# Binder design against a bacterial glycosidase

The target is a bacterial glycosidase, with this sequence: MPGQLYRSRDGLGNFETGLRLTTESIRHHALLQHDGQWYVLWTRVGDTPERILLSTLNTATDWRQWRFGETCEIHRAQKPWEGADMAPSASQYGACMQRVNQLRDPAIFVEDGTIYLLYAIAGEQGIAIGELTKI

The starting minibinder: GLSPELSKRARELLKELLEGYRENGEYEANITREDWYILIAYLRRIRLDDDDDDDAEEAADIVLRRRH

Predicted structure:
């Protein structure tokens, strides 16, 4: 089963194409399928500060019609080591060599029913980890 | 995708990161950009596990938490 064309045929490639067509300011994203619902974790270039956003995505029909549903902020820098010791600033395209009050590059790992979120901190200075949960 | 060697490296990185997180709750890792990219590529290839959560309609109902 690993490596088969199933990804392309189950619409994930079309999902990323549709996402790119409708949300051009995404720096990076991670997909999460949880309990039959697709979510996108992402960050937006230009935000003040750039921070982790989460959106639902309806995938029931034609991928050309896919777009974000509700979008909310999951997390912004809150600890000094995340970059919160600096004032928020608008992010720009491209790599960031300096510490800034911005989070980037969300990634998801699911194990034993636990959803881990990994993300870049203080711009691109390191990685932090948390858990996503329902409230 | 990733070679067997890179996949093994990604799994080792993930294990170390998760062990640190579980022990400390607030975890900061200073890894190279190359290692982070390898980990991201690996994580994008593995499939997400399904879960028995009946209420998955609104993004606003999901929050980040950290362990102590």
């Amino acid at each position: 089963m690993p490596g088969q064309l199933y990804r392309s045929r189950d619409g994930l490639g079309n999902f990323e194409t549709g996402l790119r067509l409708t949300t051009e300011s995404i720096r990076h994203h991670a997909l999460l399928q949880h309990d039959g619902q697709w979510y996108v974790l992402w960050t937006r270039v230009g935000d003040t500060p750039e921070r982790i956003l989460l959106s639902t995505l309806n995938t029931a029909t034609d991928w050309r019609q896919w777009r974000f549903g509700e979008t909310c902020e999951i997390h912004r820098a809150q600890k000094p080591w995340e970059g919160a010791d600096m004032a928020p600033s608008a992010s720009q395209y491209g790599a960031c060599m300096q510490r800034v009050n911005q989070l980037r590059d969300p990634a998801i790992f699911v194990e034993d029913g636990t959803i881990y979120l990994l993300y870049a901190i203080a711009g691109e200075q390191g990685i932090a980890i948390g858990e996503l949960t329902k409230i | 995708g990733l070679s067997p060697e890179l996949s093994k490296r990604a799994r080792e990185l993930l294990k170390e990161l998760l062990e640190g997180y579980r022990e400390n709750g607030e975890y900061e890792a200073n890894i190279t950009r190359e290692d982070w990219y390898i980990l991201i590529a690996y994580l994008r290839r593995i499939r997400l596990d399904d879960d028995d959560d009946d209420d998955a309609e609104e993004a606003a109902d999901i929050v980040l938490r950290r362990r102590h």

All structures here are computer models, and every effect on binding is predicted from them rather than measured.

1. What happens to binding of the target when the binder carries Y21M and D53H? Result: Binding probably deteriorates relative to the parent sequence, the best design so far. In the parent's first helix, Y21 lies against target Y116, I129, G130 and E131 and hydrogen-bonds to E131, while loop residue D53 only grazes the target. The mutant has no reliable modelled position. Losing the tyrosine ring and hydroxyl is the likelier cause.

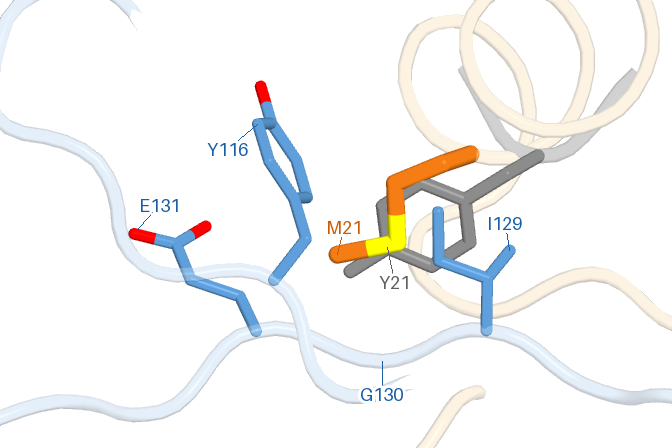
Y21M near target Y116, I129, G130 and E131, with the old side chain gray, the new orange and the target blue. Only one of the repeated predictions is pictured each time, with dashes for its possible hydrogen bonds; the description keeps to bonds found in a majority of the models.

2. What would you expect N30P and R66F to do to the strength of binding, if anything? Result: Probably strengthen it. In the binder's second strand, R66 makes hydrogen bonds to target H75 and Y119 and a salt bridge to E82. F66 instead nestles among target I74, H75, L117, Y119, G130 and L132 as the binder shifts. This largely nonpolar pocket plausibly suits a ring, though P30, at the interface's edge, may contribute. Both swaps enter the parent sequence.

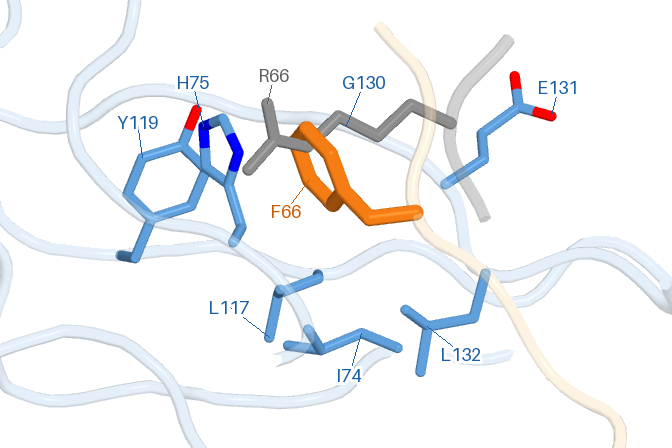
R66F, old binder overlaid on the new pose, with target I74, H75, L117, Y119 and L132.

3. By your best estimate, do L18E and Y21T strengthen, weaken or preserve binding? Result: They weaken it greatly, by this estimate. L18 normally covers target F109 and Y116, next to the patch under Y21, and the mutant cannot be placed with confidence. A charge against aromatic rings and a much shorter neighbor could each undo this helix's grip.

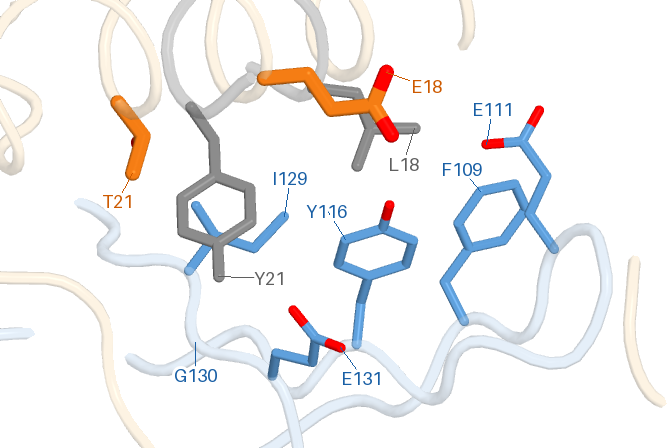
L18E and Y21T with target F109, Y116, I129 and E131.

4. Do E58D and R67A compromise recognition of the target? Result: Yes, recognition is predicted to suffer severely. Loop residue E58 hardly meets the target, but R67 pairs its backbone with target E131, forms a salt bridge to it and leans on T133. Alanine cannot supply those side-chain contacts, although no dependable model of the complex emerges to confirm the cause.

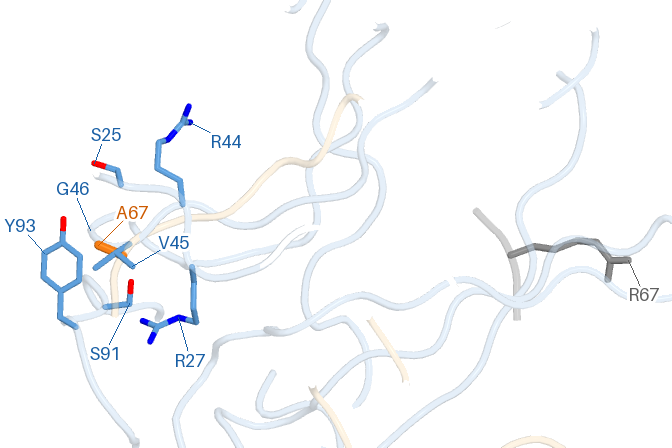
R67A, mutant overlaid on the earlier pose, with target S25, R27, R44 and Y93.

5. Would you judge that E28L, R33Y and L48M damage binding? Result: They don't; predicted binding is about stable. In the binder's first strand, L28 keeps contact with target W81 and I121 but loses A128. Y33 rests against target E124 in place of a salt bridge, and position 48 makes no lasting contact either way. That salt bridge appears dispensable. The parent sequence stays.

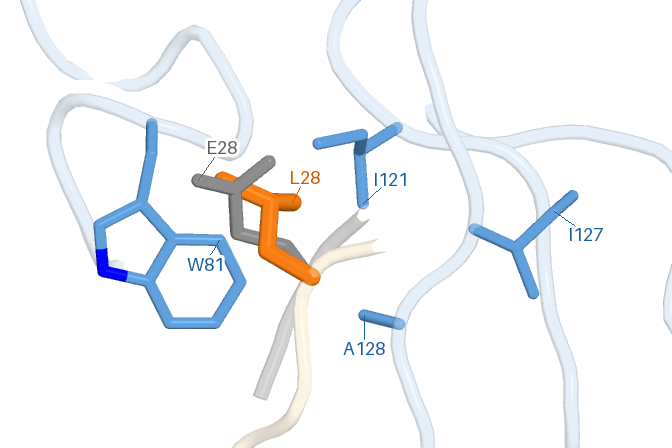
E28L with target W81, I121, I127 and A128.

6. How does binding respond when the binder carries L17M, Y37H and E57D? Result: It probably improves. L17, in the first helix, reaches only target I129, whereas the longer, flexible methionine also reaches L118 and I127. H37 and D57 make little contact, and binder H68 gains a hydrogen bond to target E82. Fuller coverage of a hydrophobic patch is a reasonable explanation, though M17 is never tested alone. All three swaps carry forward.

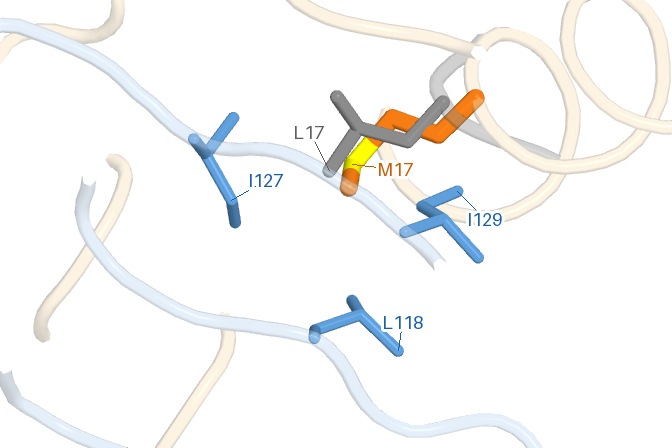
L17M with target L118, I127 and I129.

7. What effect, if any, would you expect from Y21F and L64Q? Result: Probably much weaker binding. F21 keeps the ring contacts but has no hydroxyl to offer target E131. Polar Q64 gives up leucine's contact with target Y39, the binder moves, and its A59 and A60 lose hold of target N58 and Q37. Either swap could be responsible.

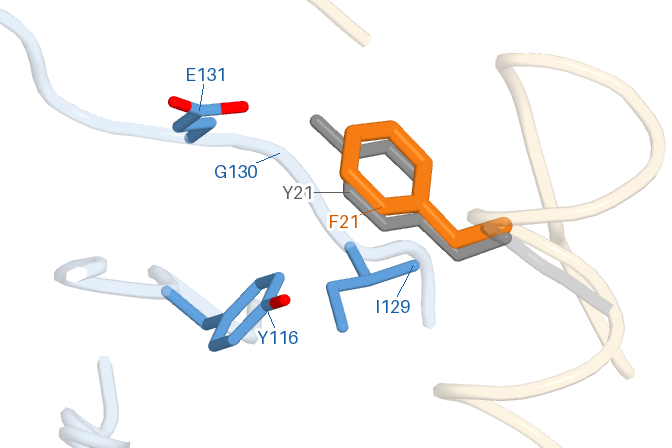
Y21F with target Y116, I129, G130 and E131.

8. Could you estimate whether Y27W, I62V and R67K strengthen, weaken or preserve binding? Result: They weaken it, by this estimate. W27 keeps its backbone pairing with target I129 and adds contact with I127. However, the smaller V62 leaves the site formed by target L54, E70, T71 and C72, and K67 retains only its backbone bond to E131. These losses seem to outweigh the gain.

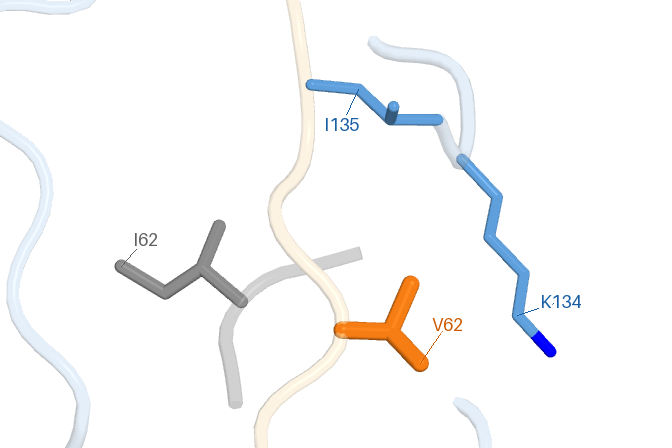
I62V, old binder overlaid on the new pose, with target K134 and I135.

9. Is recognition compromised by D61T and L64T? Result: Yes, according to the prediction. T61 removes a like-charge approach to target E70, which should help. But T64 leaves target Y39 for T133 and I135, and the binder's loop again releases N58 and Q37. Both polar replacements of L64 accompany this release, suggesting that leucine holds the loop in place.

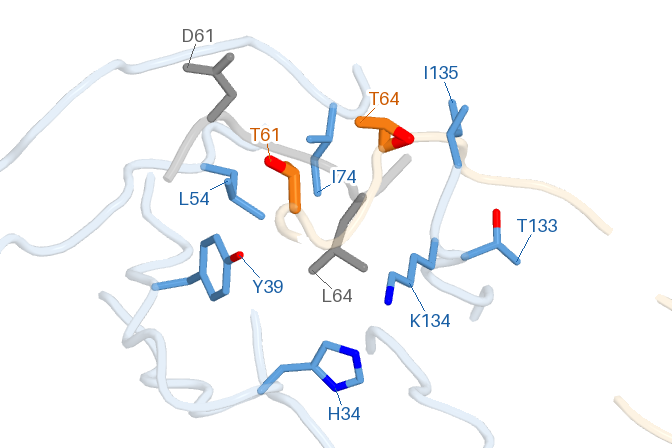
D61T and L64T with target Y39, T133, K134 and I135.

10. Do you think P30V, D52T and R65W damage binding? Result: They do; predicted binding suffers badly. In the parent sequence, P30 brushes target Q125 and G126, D52 rests on Q33, and R65 pairs its backbone with T133 while touching I135. A bulky tryptophan might disturb that pairing, but the mutant's placement is too uncertain to tell.

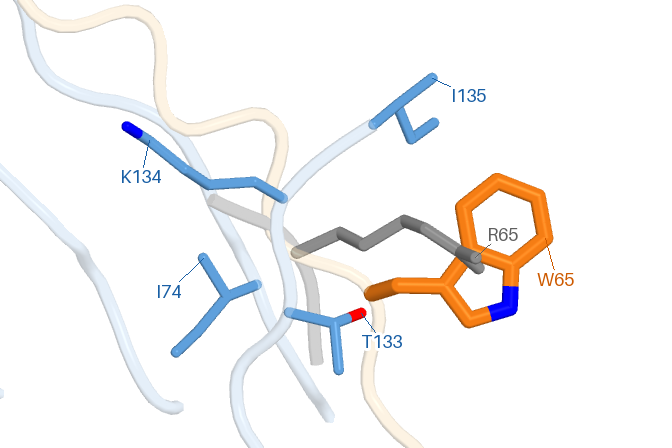
R65W with target I74, T133, K134 and I135.

11. What happens to binding with P30Q, D52G and F66L? Result: It probably deteriorates sharply. Q30 remains peripheral, and G52 loses target Q33. L66 still touches target H75, Y119 and G130 but no longer I74, L117 or L132. The binder shifts, breaking the backbone bond from its Y27 to target I129. Leucine may be too small for the pocket, and glycine may also loosen the loop.

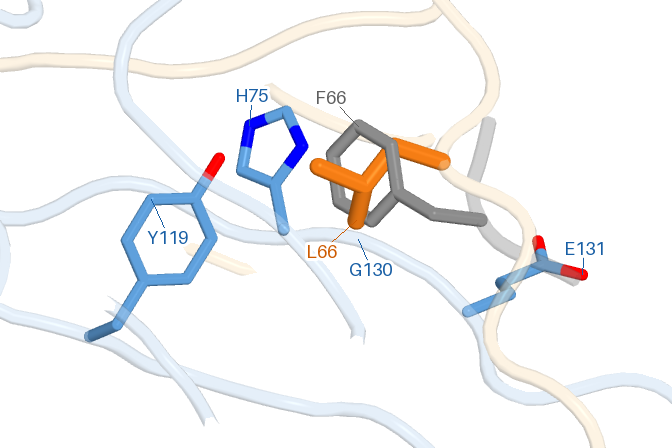
F66L, old binder overlaid on the new pose, with target H75, Y119 and G130.

12. What would you expect E28H and I40K to do to binding strength? Result: Probably strengthen it. E28 merely rests on target W81, while H28 also hydrogen-bonds to it and reaches A128. In the second helix, K40 exchanges isoleucine's contact with target A107 for a salt bridge to D105. Each gives a target side chain a complementary polar partner, so the credit cannot be divided. Both join the parent sequence.

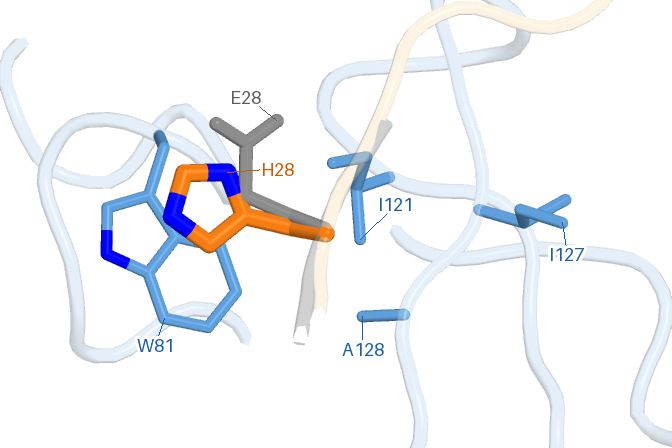
E28H with target W81, I121, I127 and A128.

13. In your estimation, do Y21L, A29G and F66R strengthen, weaken or preserve binding? Result: They weaken it, by this estimate. L21 loses target E131, while G29 keeps its backbone bond to I127. As the binder shifts, R66 abandons the pocket for target R27. The vacated pocket and the missing tyrosine are both plausible costs.

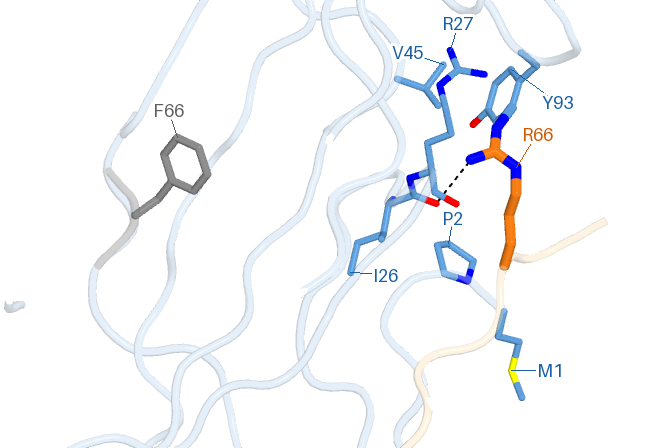
F66R, old binder overlaid on the new pose, with target I26, R27, V45 and Y93.

14. Do W36F and R65V compromise recognition? Result: Yes, recognition is predicted to decline. In the second helix, W36 hydrogen-bonds to target D105 and covers L118 and I127. F36 has no ring NH for that bond and trades L118 for A120. V65 pairs with target E131 instead of T133, suggesting that the strand slips out of register. Either change could matter.

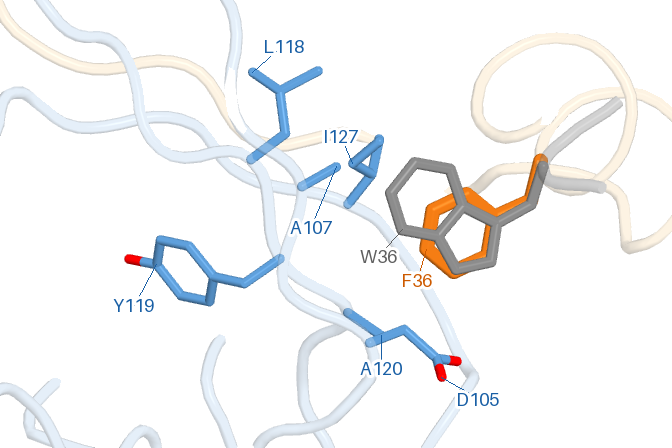
W36F with target D105, L118, A120 and I127.

15. Would you say H28E and F66R damage binding? Result: They do; modelled binding suffers. Both restore starting residues. E28 loses the hydrogen bond to target W81 and the contact with A128. R66 regains its links to target E82 and Y119 in a shifted pose, yet these apparently cannot make up for the two lost rings.

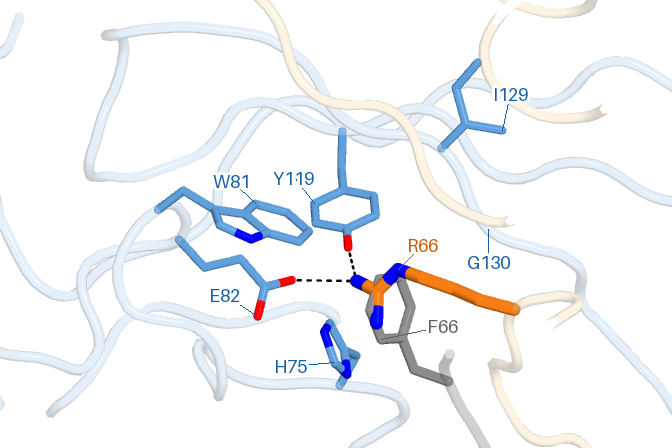
F66R, old binder overlaid on the new pose, with target H75, E82 and Y119.

16. What becomes of binding when the binder carries L18F, E58D and R67Q? Result: It probably stays level. F18 keeps target F109 and Y116 and adds L118 and I129, while D58 makes no lasting contact. Q67 retains only the backbone bond to target E131. Extra packing may offset the lost salt bridge, and the tolerance of D58 here points toward R67A as the trouble in mutant 4. The parent sequence is kept.

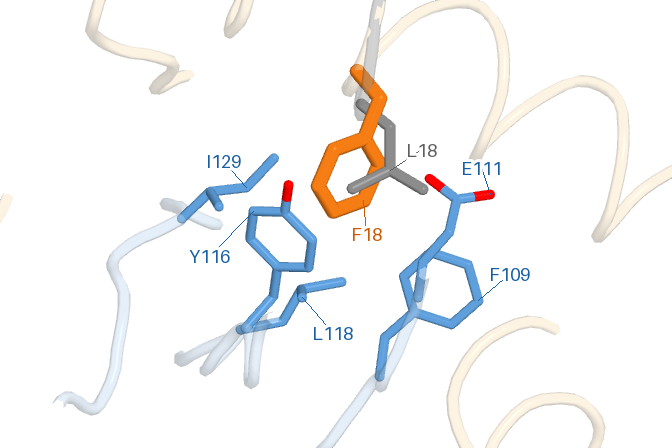
L18F with target F109, Y116, L118 and I129.

17. What, if anything, should R44A, A59Q and I62L do to binding? Result: Probably little or nothing. A44 loses a salt bridge to target E16, and Q59 leaves N58. L62 keeps all of isoleucine's partners and adds target S55 and T56, so this site seems to accept either large aliphatic residue. Gains and losses may cancel, and the swaps are not retained.

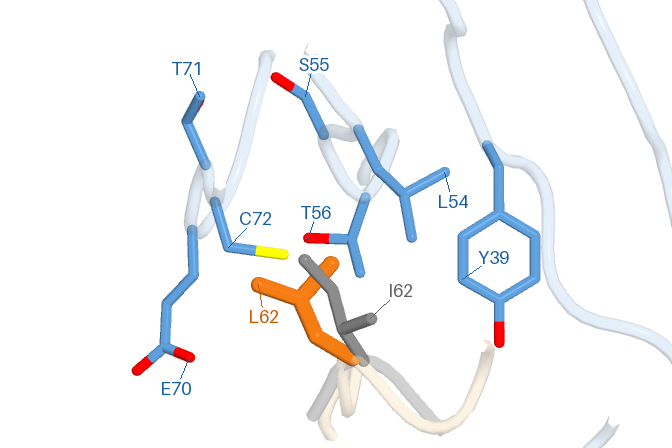
I62L with target L54, S55, T56, E70, T71 and C72.

18. What is your best estimate for H28D, L48A and F66I: stronger, weaker or preserved binding? Result: Far weaker, by this estimate. D28 touches target W81 without a hydrogen bond, A48 loses target L12, and I66 leaves the pocket altogether as the binder moves. Every mutant that replaces F66 fares worse, which suggests the ring matters, although other swaps always accompany it.

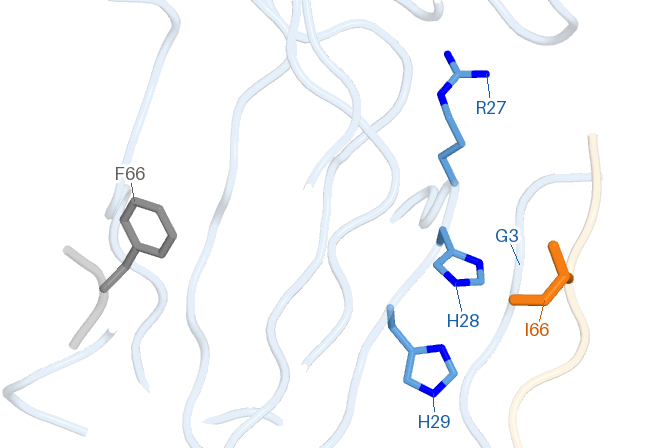
F66I, old binder overlaid on the new pose, with target G3, R27, H28 and H29.

The best design is mutant 12, which carries L17M, E28H, N30P, Y37H, I40K, E57D and R66F and is predicted to bind far better than the start. Its sequence is: GLSPELSKRARELLKEMLEGYRENGEYHAPITREDWHILKAYLRRIRLDDDDDDDADEAADIVLRFRH

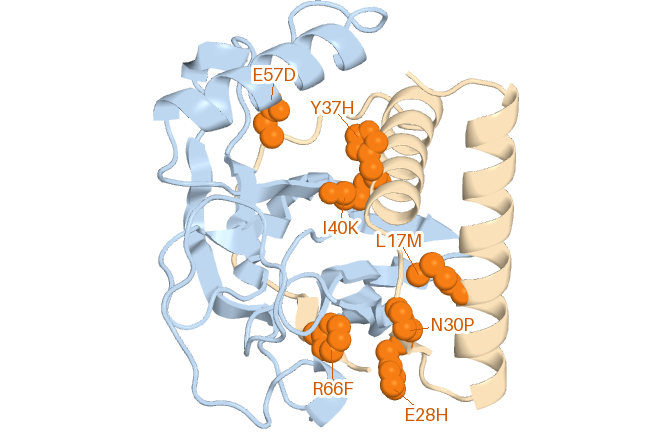
The final complex, with the target pale blue, the binder pale orange and side chains changed from the start as orange spheres.

So what does this target want from a binder? The predictions favor hydrophobic cover for target F109, Y116, L118, I127 and I129, supplied by methionine at binder position 17, leucine or phenylalanine at 18, and tyrosine at 21, whose hydroxyl also reaches target E131. They favor phenylalanine at 66 for the pocket around target L117 and Y119, isoleucine or leucine at 62, and leucine at 64. The preferred polar partners are histidine at 28 for target W81, tryptophan at 36 and lysine at 40 for target D105, and arginine at 67 for target E131. Binder residues 27, 29, 65 and 67 pair backbones with the target and appear best kept in register.

Because the swaps come in groups, each preference is an inference. With that caution, the predictions argue against a charge at 18, losing the tyrosine at 21, shrinking 62, polar residues at 64, replacing arginine at 65, alanine at 67, and an aliphatic or charged side chain at 66.